Engineer: The target is a DUF465 domain-containing protein from Sphingomonadales, with this sequence: MSEHGQDLHSLFPQATDRLHDLKLNDAHFRTLADRYHALLGEITPIEDGTAPASDERLEDLKKQRLALLDQIGTLIAAEPA

The starting binder is: SDIISKFFRFKLEVYKDLLIDVIQRIFRRNGRPPLSDEEIKEFLYEIVRNNDFSSGTEFLKYIEKKLQ

In silico complex, binder last:
């Protein structure tokens, strides 16, 4: 079962065009998005029970995910050049 | 820009389930009695109502400090 509500387009549904523009034109955004997707790939198996992790490790990963979303949200809100 | 600002602030509503999970773990770790998810939601809304946070990370740090 997919984590449909946690991908960037699901989290920022009114910013789909902005996300596409950032993906094409902003290297910093691409770095943040790659890290965000890597974190989802690490968190999801832990939450599904298919990968082991301590409670402390999972919480740390979730905090990193939150920090990336804050940074991505700032880029989404910034005016394009 | 007002639309993007509202969307950015609404980001906290999107993240509240993650914040609830973290708060429940902090309560468990500190030996405090667990709150229901509804009680935690009321706690979060009261903090959001009385404070201005610029990011989810800032909000989480405030919560962790407050619950120490």
């Amino acid at each position: 079962m997919s984590e449909h509500g946690q991908d960037l387009h699901s989290l920022f549904p009114q910013a789909t065009d902005r996300l596409h523009d950032l993906k094409l034109n902003d290297a910093h955004f691409r770095t943040l998005a790659d890290r965000y997707h890597a974190l989802l790939g690490e968190i999801t198996p832990i939450e599904d029970g298919t990968a082991p992790a301590s409670d402390e490790r999972l919480e740390d990963l979730k905090k990193q995910r939150l920090a990336l979303l804050d940074q991505i949200g700032t880029l989404i809100a910034a005016e394009p050049a | 820009s007002d639309i993007i600002s509202k969307f950015f602030r609404f980001k906290l509503e999107v993240y509240k389930d993650l914040l609830i999970d973290v708060i429940q773990r902090i309560f468990r770790r500190n030996g405090r009695p667990p709150l229901s998810d509804e009680e935690i939601k009321e706690f979060l809304y009261e903090i959001v109502r009385n404070n201005d946070f610029s990011s989810g990370t800032e909000f989480l740090k405030y919560i962790e400090k407050k619950l120490q």

Analyst: All structures and binding changes here are computed by a model, not measured.

Engineer: What does K11W+D21A+L60M do to the binder?

Analyst: It is predicted to diminish binding, so the starting design remains the current lead. Binder K11 rests against target F12 and forms a salt bridge with target D70, binder D21 pairs with target K62, and binder L60 lies against target K63 and L66. The variant cannot be placed reliably, so the loss of those charge pairs is only a possible cause.

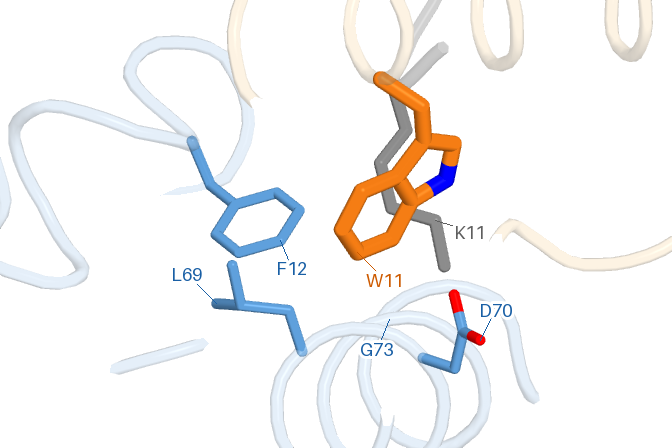
K11W is shown with the old side chain gray, the new one orange, and target F12, L69, D70 and G73 blue. Dashes in these pictures mark polar contacts in a single prediction; a bond that most other predictions lack is treated as absent in the text.

Engineer: How about F8Q+L18W?

Analyst: That is expected to be a much weaker binder, and it is dropped. On binder helix 1, F8 has no stable target contact and L18 only grazes target R65. Tryptophan may be too bulky there, but no dependable complex emerges to show which mutation matters.

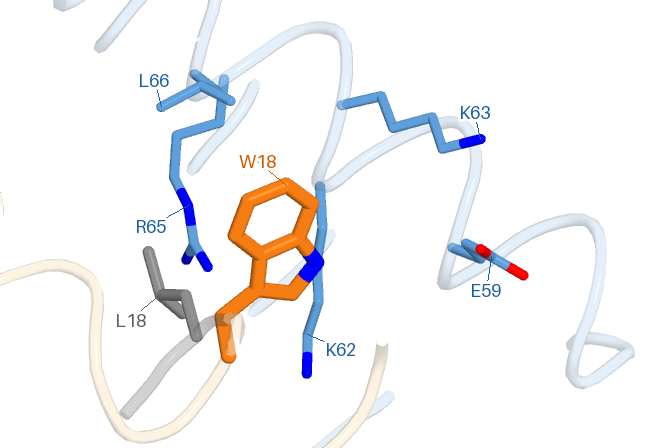
L18W is shown with target K62, R65 and L66.

Engineer: And R29F+T57L?

Analyst: The pair is predicted to diminish binding and is discarded. Binder R29 has no consistent partner yet, but T57, on binder helix 3, hydrogen-bonds to target D70 through both backbone and side chain. Leucine lacks that hydroxyl, a plausible cost, although the variant's placement is uncertain.

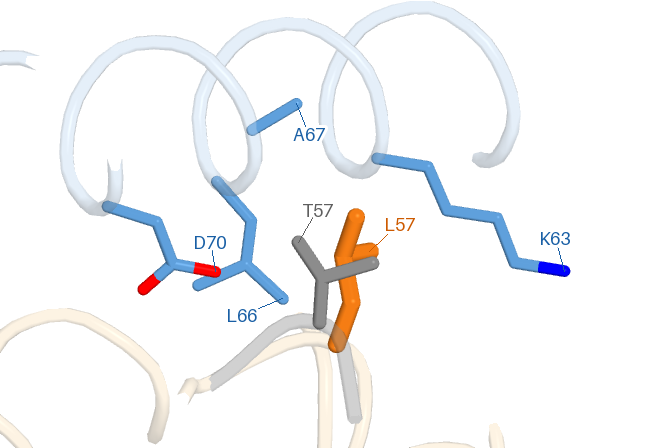
T57L appears with target K63, L66, A67 and D70.

Engineer: What comes of V14A+R25M+K65R?

Analyst: It is predicted to boost binding and becomes the current lead. Binder R25 touches target L58 but puts a positive charge near target K62. Methionine keeps the contact, adds one with target E59 and presumably relieves the repulsion. Binder position 14 shifts from target L11 to F12, while binder position 65 stays uninvolved. No single mutation can take the credit.

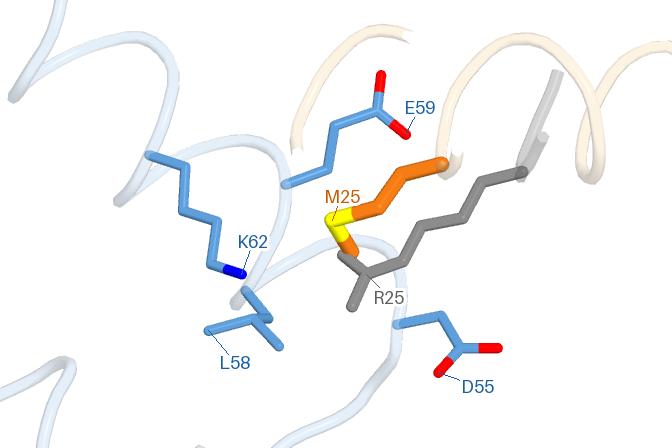
R25M is drawn with target D55, L58, E59 and K62.

Engineer: What about K11R+L18D+E64A on that lead?

Analyst: A weaker binder is expected, so the lead stands. Binder R11 gains hydrogen bonds to target T74 and the backbone of target D70. Binder D18 pairs with target R65 but gives up leucine's packing against target K62. Binder A64 loses the salt bridge to target K63, and binder L60 leaves target L66. The new polar contacts apparently fail to repay those losses.

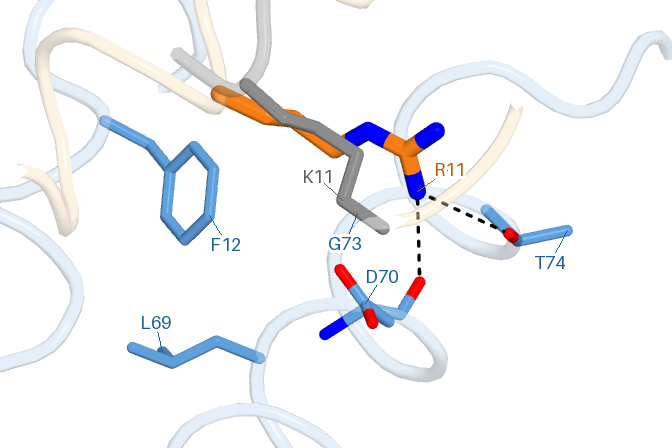
K11R is shown with target D70, G73 and T74.

Engineer: How does S55N+G56Q fare?

Analyst: Predicted binding is about the same, and neither mutation is kept. Binder Q56 adds a side-chain hydrogen bond to target D70, while N55, in the preceding binder loop, largely withdraws from that aspartate. Binder Y15 and L18 also trade target L66 for other partners, so gains and losses may cancel.

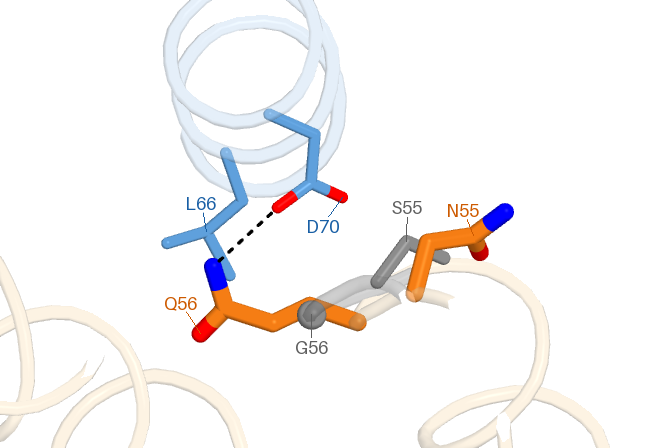
G56Q and S55N appear with target L66 and D70.

Engineer: What does T57S+E64Q give?

Analyst: It is predicted to diminish binding and is set aside. Binder S57 preserves the hydrogen bonds to target D70, while binder Q64 replaces the salt bridge to target K63 with a hydrogen bond. Losing the charge attraction could explain this, though threonine's methyl group may matter too.

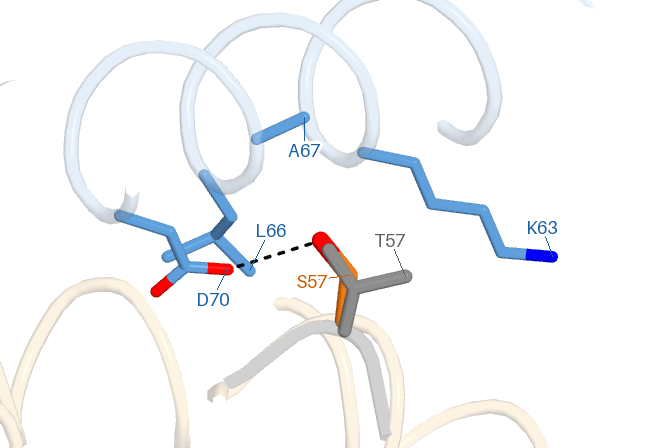
T57S is drawn with target K63, L66, A67 and D70.

Engineer: And a round with F10L+S55F?

Analyst: Binding is expected to stay level, so the lead is unchanged. Binder position 10 moves from target F12 to Q14, and binder A14 also loses target F12. Binder F55 only brushes target D70, while binder T57 gains target A67. The large ring seems to add little beside an aspartate.

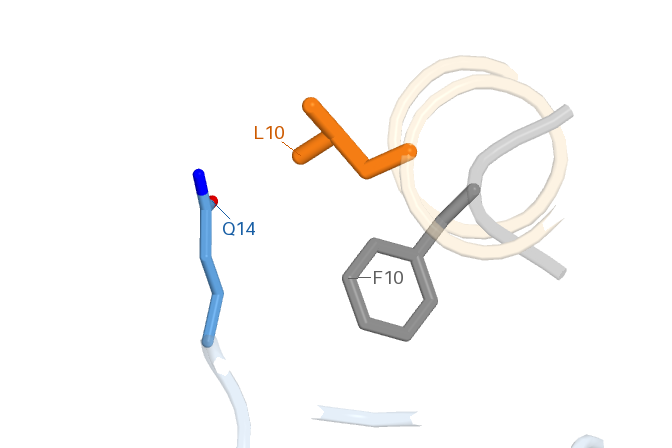
F10L is shown with target Q14, the old binder overlaid on the new pose.

Engineer: What happens with A14V+R29M?

Analyst: This is expected to be a weaker binder and is not kept. Binder V14 adds target L11 to its contact with target F12. Binder R29 now forms a salt bridge with target E59, which methionine exchanges for packing against target D55 and E56, acidic residues that probably suit it less. Binder L18 also slips off target R65 and L66.

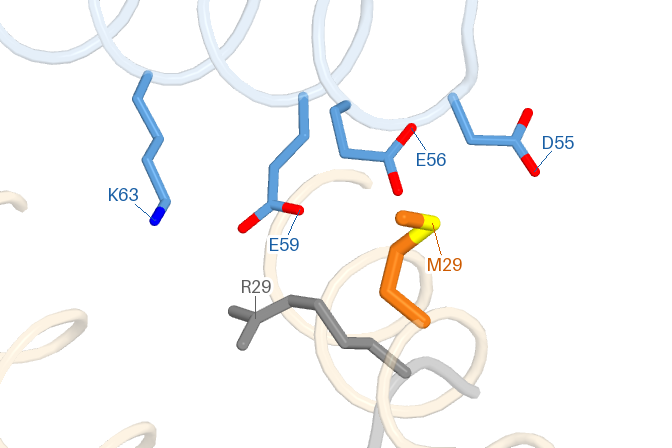
R29M appears with target D55, E56, E59 and K63.

Engineer: How about V22L+R49E?

Analyst: Together they are predicted to boost binding, and both enter the current lead. Binder V22 touches only target K62, whereas the longer leucine also reaches target L66, extending the hydrophobic contact. Position 49, on binder helix 2, has no stable partner either way, though its charge reversal could contribute.

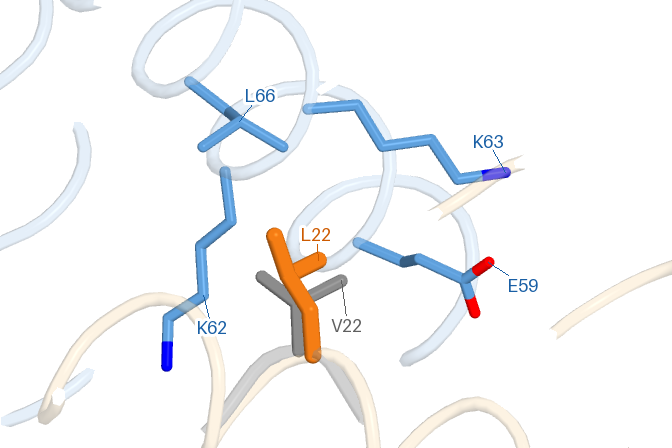
V22L is shown with target E59, K62, K63 and L66.

Engineer: What is the effect of K11E+L18Y?

Analyst: Little change in binding is predicted, and the lead holds. Binder E11 turns a salt bridge with target D70 into a meeting of negative charges. Binder Y18 leaves target K62 and L66, but reaches target Q6, L11 and L69 and hydrogen-bonds to target Y36. That wider reach may offset the repulsion, and it suggests an aromatic ring can fit here.

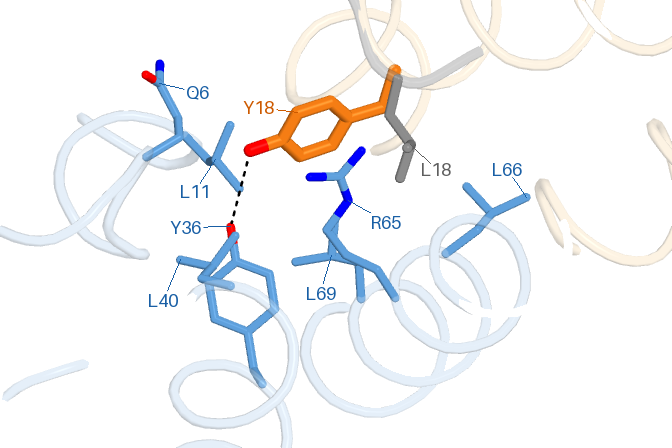
L18Y is drawn with target Q6, L11, Y36, R65 and L69.

Engineer: And F10I+Y15S+F27M?

Analyst: A stronger binder is expected, and it takes over as the current lead. Binder I10 stays against target F12, and binder position 27 remains without a partner. Binder Y15 packs against target L66, L69 and D70, with hydrogen bonds as well, whereas serine merely skims the leucines. Binder R29 gains packing with target E59, but the contacts do not really explain the improvement.

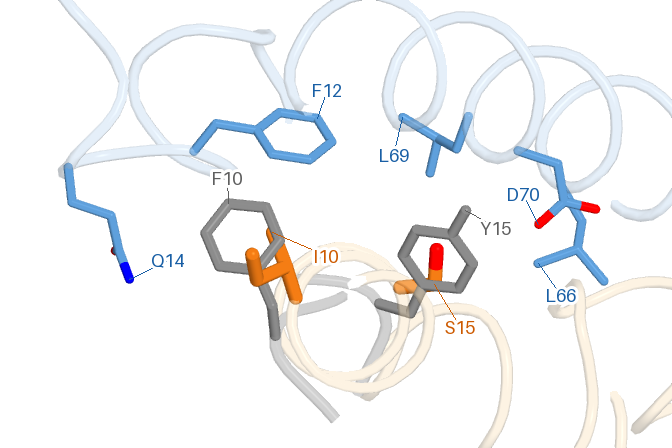
Y15S and F10I appear with target F12, L66, L69 and D70.

Engineer: Where does F7L+R29H land?

Analyst: It is predicted to diminish binding sharply and is rejected. Binder L7 loses phenylalanine's contact with target A77. Binder H29, shorter than arginine and mostly neutral, makes a hydrogen bond to target E59 in place of the salt bridge. Binder L18 and L22 both lose target L66, suggesting that changing both ends of helix 1 loosens its middle.

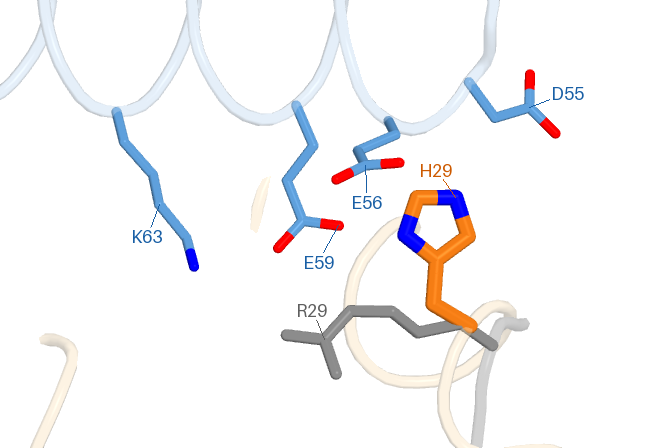
R29H is shown with target D55, E56, E59 and K63.

Engineer: What does L35K+G56N do?

Analyst: It is predicted to boost binding, and both mutations carry forward. Binder N56 keeps glycine's backbone hydrogen bond to target D70, adds one from its side chain and settles against target L66. Binder loop position 35 has no lasting contact before or after, so asparagine is the likelier contributor, though it is not tested alone.

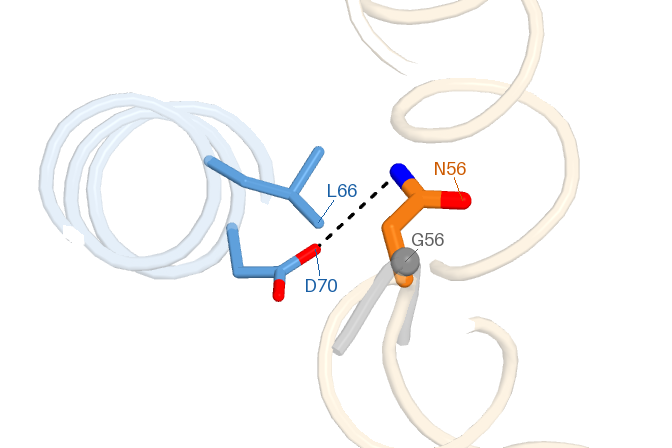
G56N is drawn with target L66 and D70.

Engineer: How does D21E+N56G compare?

Analyst: It is expected to bind about equally well, so the lead stays. Binder E21 retains the salt bridge to target K62, without aspartate's packing there, and remains near the like-charged target E47. Binder G56 keeps only the backbone bond to target D70. Either asparagine's extra contacts matter little or glutamate compensates.

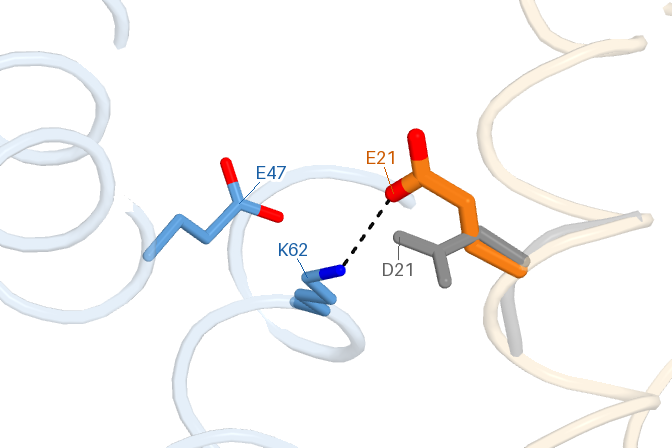
D21E appears with target E47 and K62.

Engineer: What about F7Y+A14V+D21S?

Analyst: This set is predicted to diminish binding and is dropped. Binder F7 lies against target T74, A77 and A78, while the more polar tyrosine finds no stable contact. Binder S21 reduces the salt bridge with target K62 to a hydrogen bond. Binder V14 touches target L11 and F12 as alanine does, but binder I10 loses target F12. Any of these could contribute.

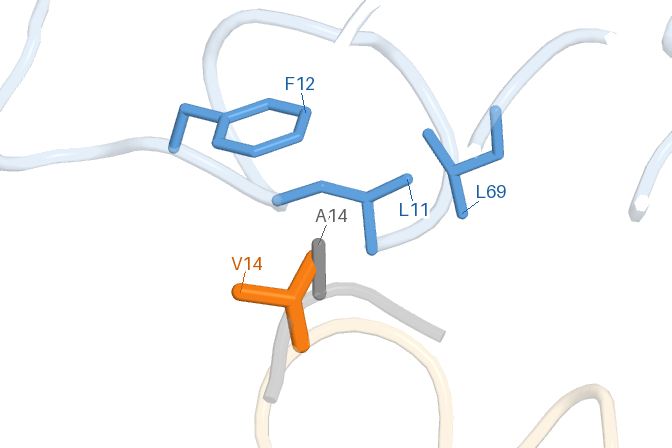
A14V is shown with target L11, F12 and L69.

Engineer: And R29H+S55R?

Analyst: A far weaker binder is expected, leaving the lead in place. Histidine probably forfeits binder R29's salt bridge with target E59, and arginine puts a long side chain where binder S55 sits against target D70. The modelled complex is too uncertain to establish the cause.

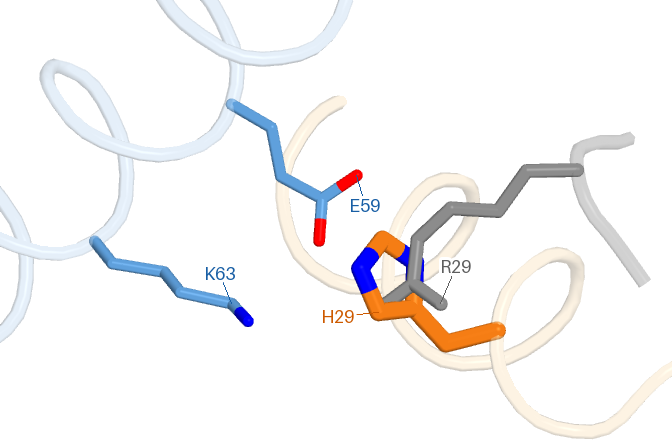
R29H is drawn with target E59 and K63, the variant overlaid on the earlier design's pose.

Engineer: What follows from I10V+L60I?

Analyst: Predicted binding is essentially unchanged, and neither is adopted. Binder V10 keeps target F12 but loses target A77, and binder I60 keeps target L66 but loses target K63. The retained hydrophobic contacts may be the ones that count.

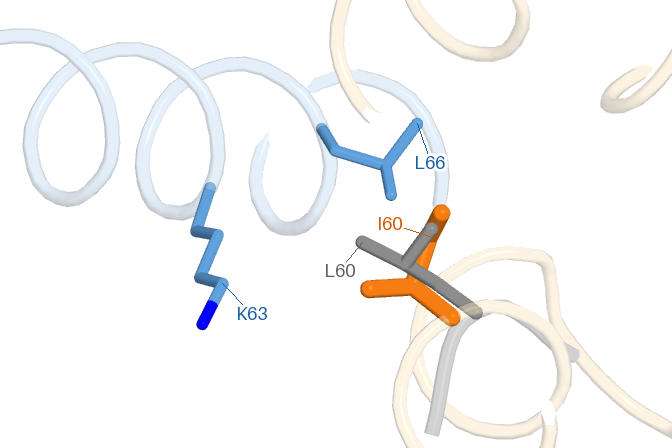
L60I appears with target K63 and L66.

Engineer: How does D21E+F59L turn out?

Analyst: It is expected to be a stronger binder and becomes the current lead. Binder E21 again preserves the salt bridge to target K62, near target E47, and binder position 59 has no stable target contact either way. The contacts leave the gain unexplained, though leucine might alter the binder's internal packing.

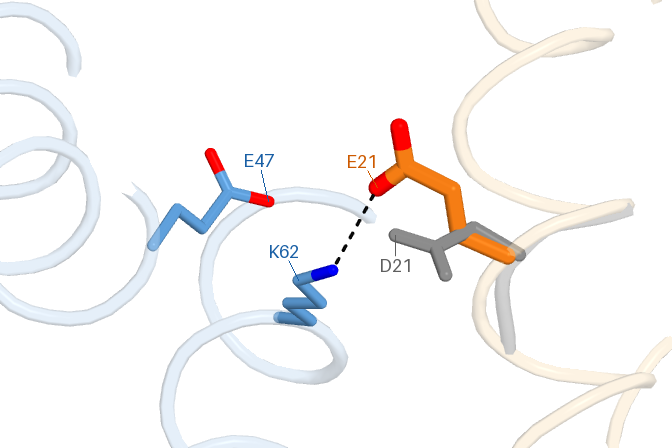
D21E is shown with target E47 and K62.

Engineer: Which design is best overall?

Analyst: That lead, which is expected to be a much stronger binder than the start. It carries F10I+A14's substitution V14A+Y15S+D21E+V22L+R25M+F27M+L35K+R49E+G56N+F59L+K65R, and its sequence is: SDIISKFFRIKLEASKDLLIELIQMIMRRNGRPPKSDEEIKEFLYEIVENNDFSSNTELLKYIERKLQ

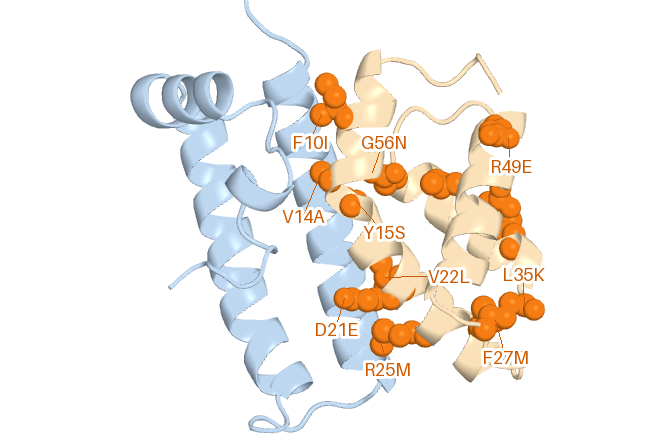
The final complex shows the target in pale blue and the binder in pale orange, with side chains that differ from the start as orange spheres.

Engineer: What does this target want from a binder?

Analyst: The predictions favor a hydrophobic face on binder helices 1 and 3, although every round combines mutations, so individual preferences are inferred. Binder L18, L19, L22 and L60 gather around target L66, and binder M25 covers target L58. Further along, binder I10 and the small A14 meet target F12, and binder F7 rests on target A77.

Around that face, they favor matched polar partners: hydrogen-bonding side chains at binder 56 and 57 for target D70, acids at binder 21 and 64 for target K62 and K63, and arginine at binder 29 for target E59.

They argue against removing those salt bridges, replacing binder F7 or T57, restoring valine at binder 14, or putting tryptophan or aspartate at binder 18. Extra contacts alone are a poor guide, since the design that gives up binder Y15's hydrogen bonds is predicted to bind more strongly.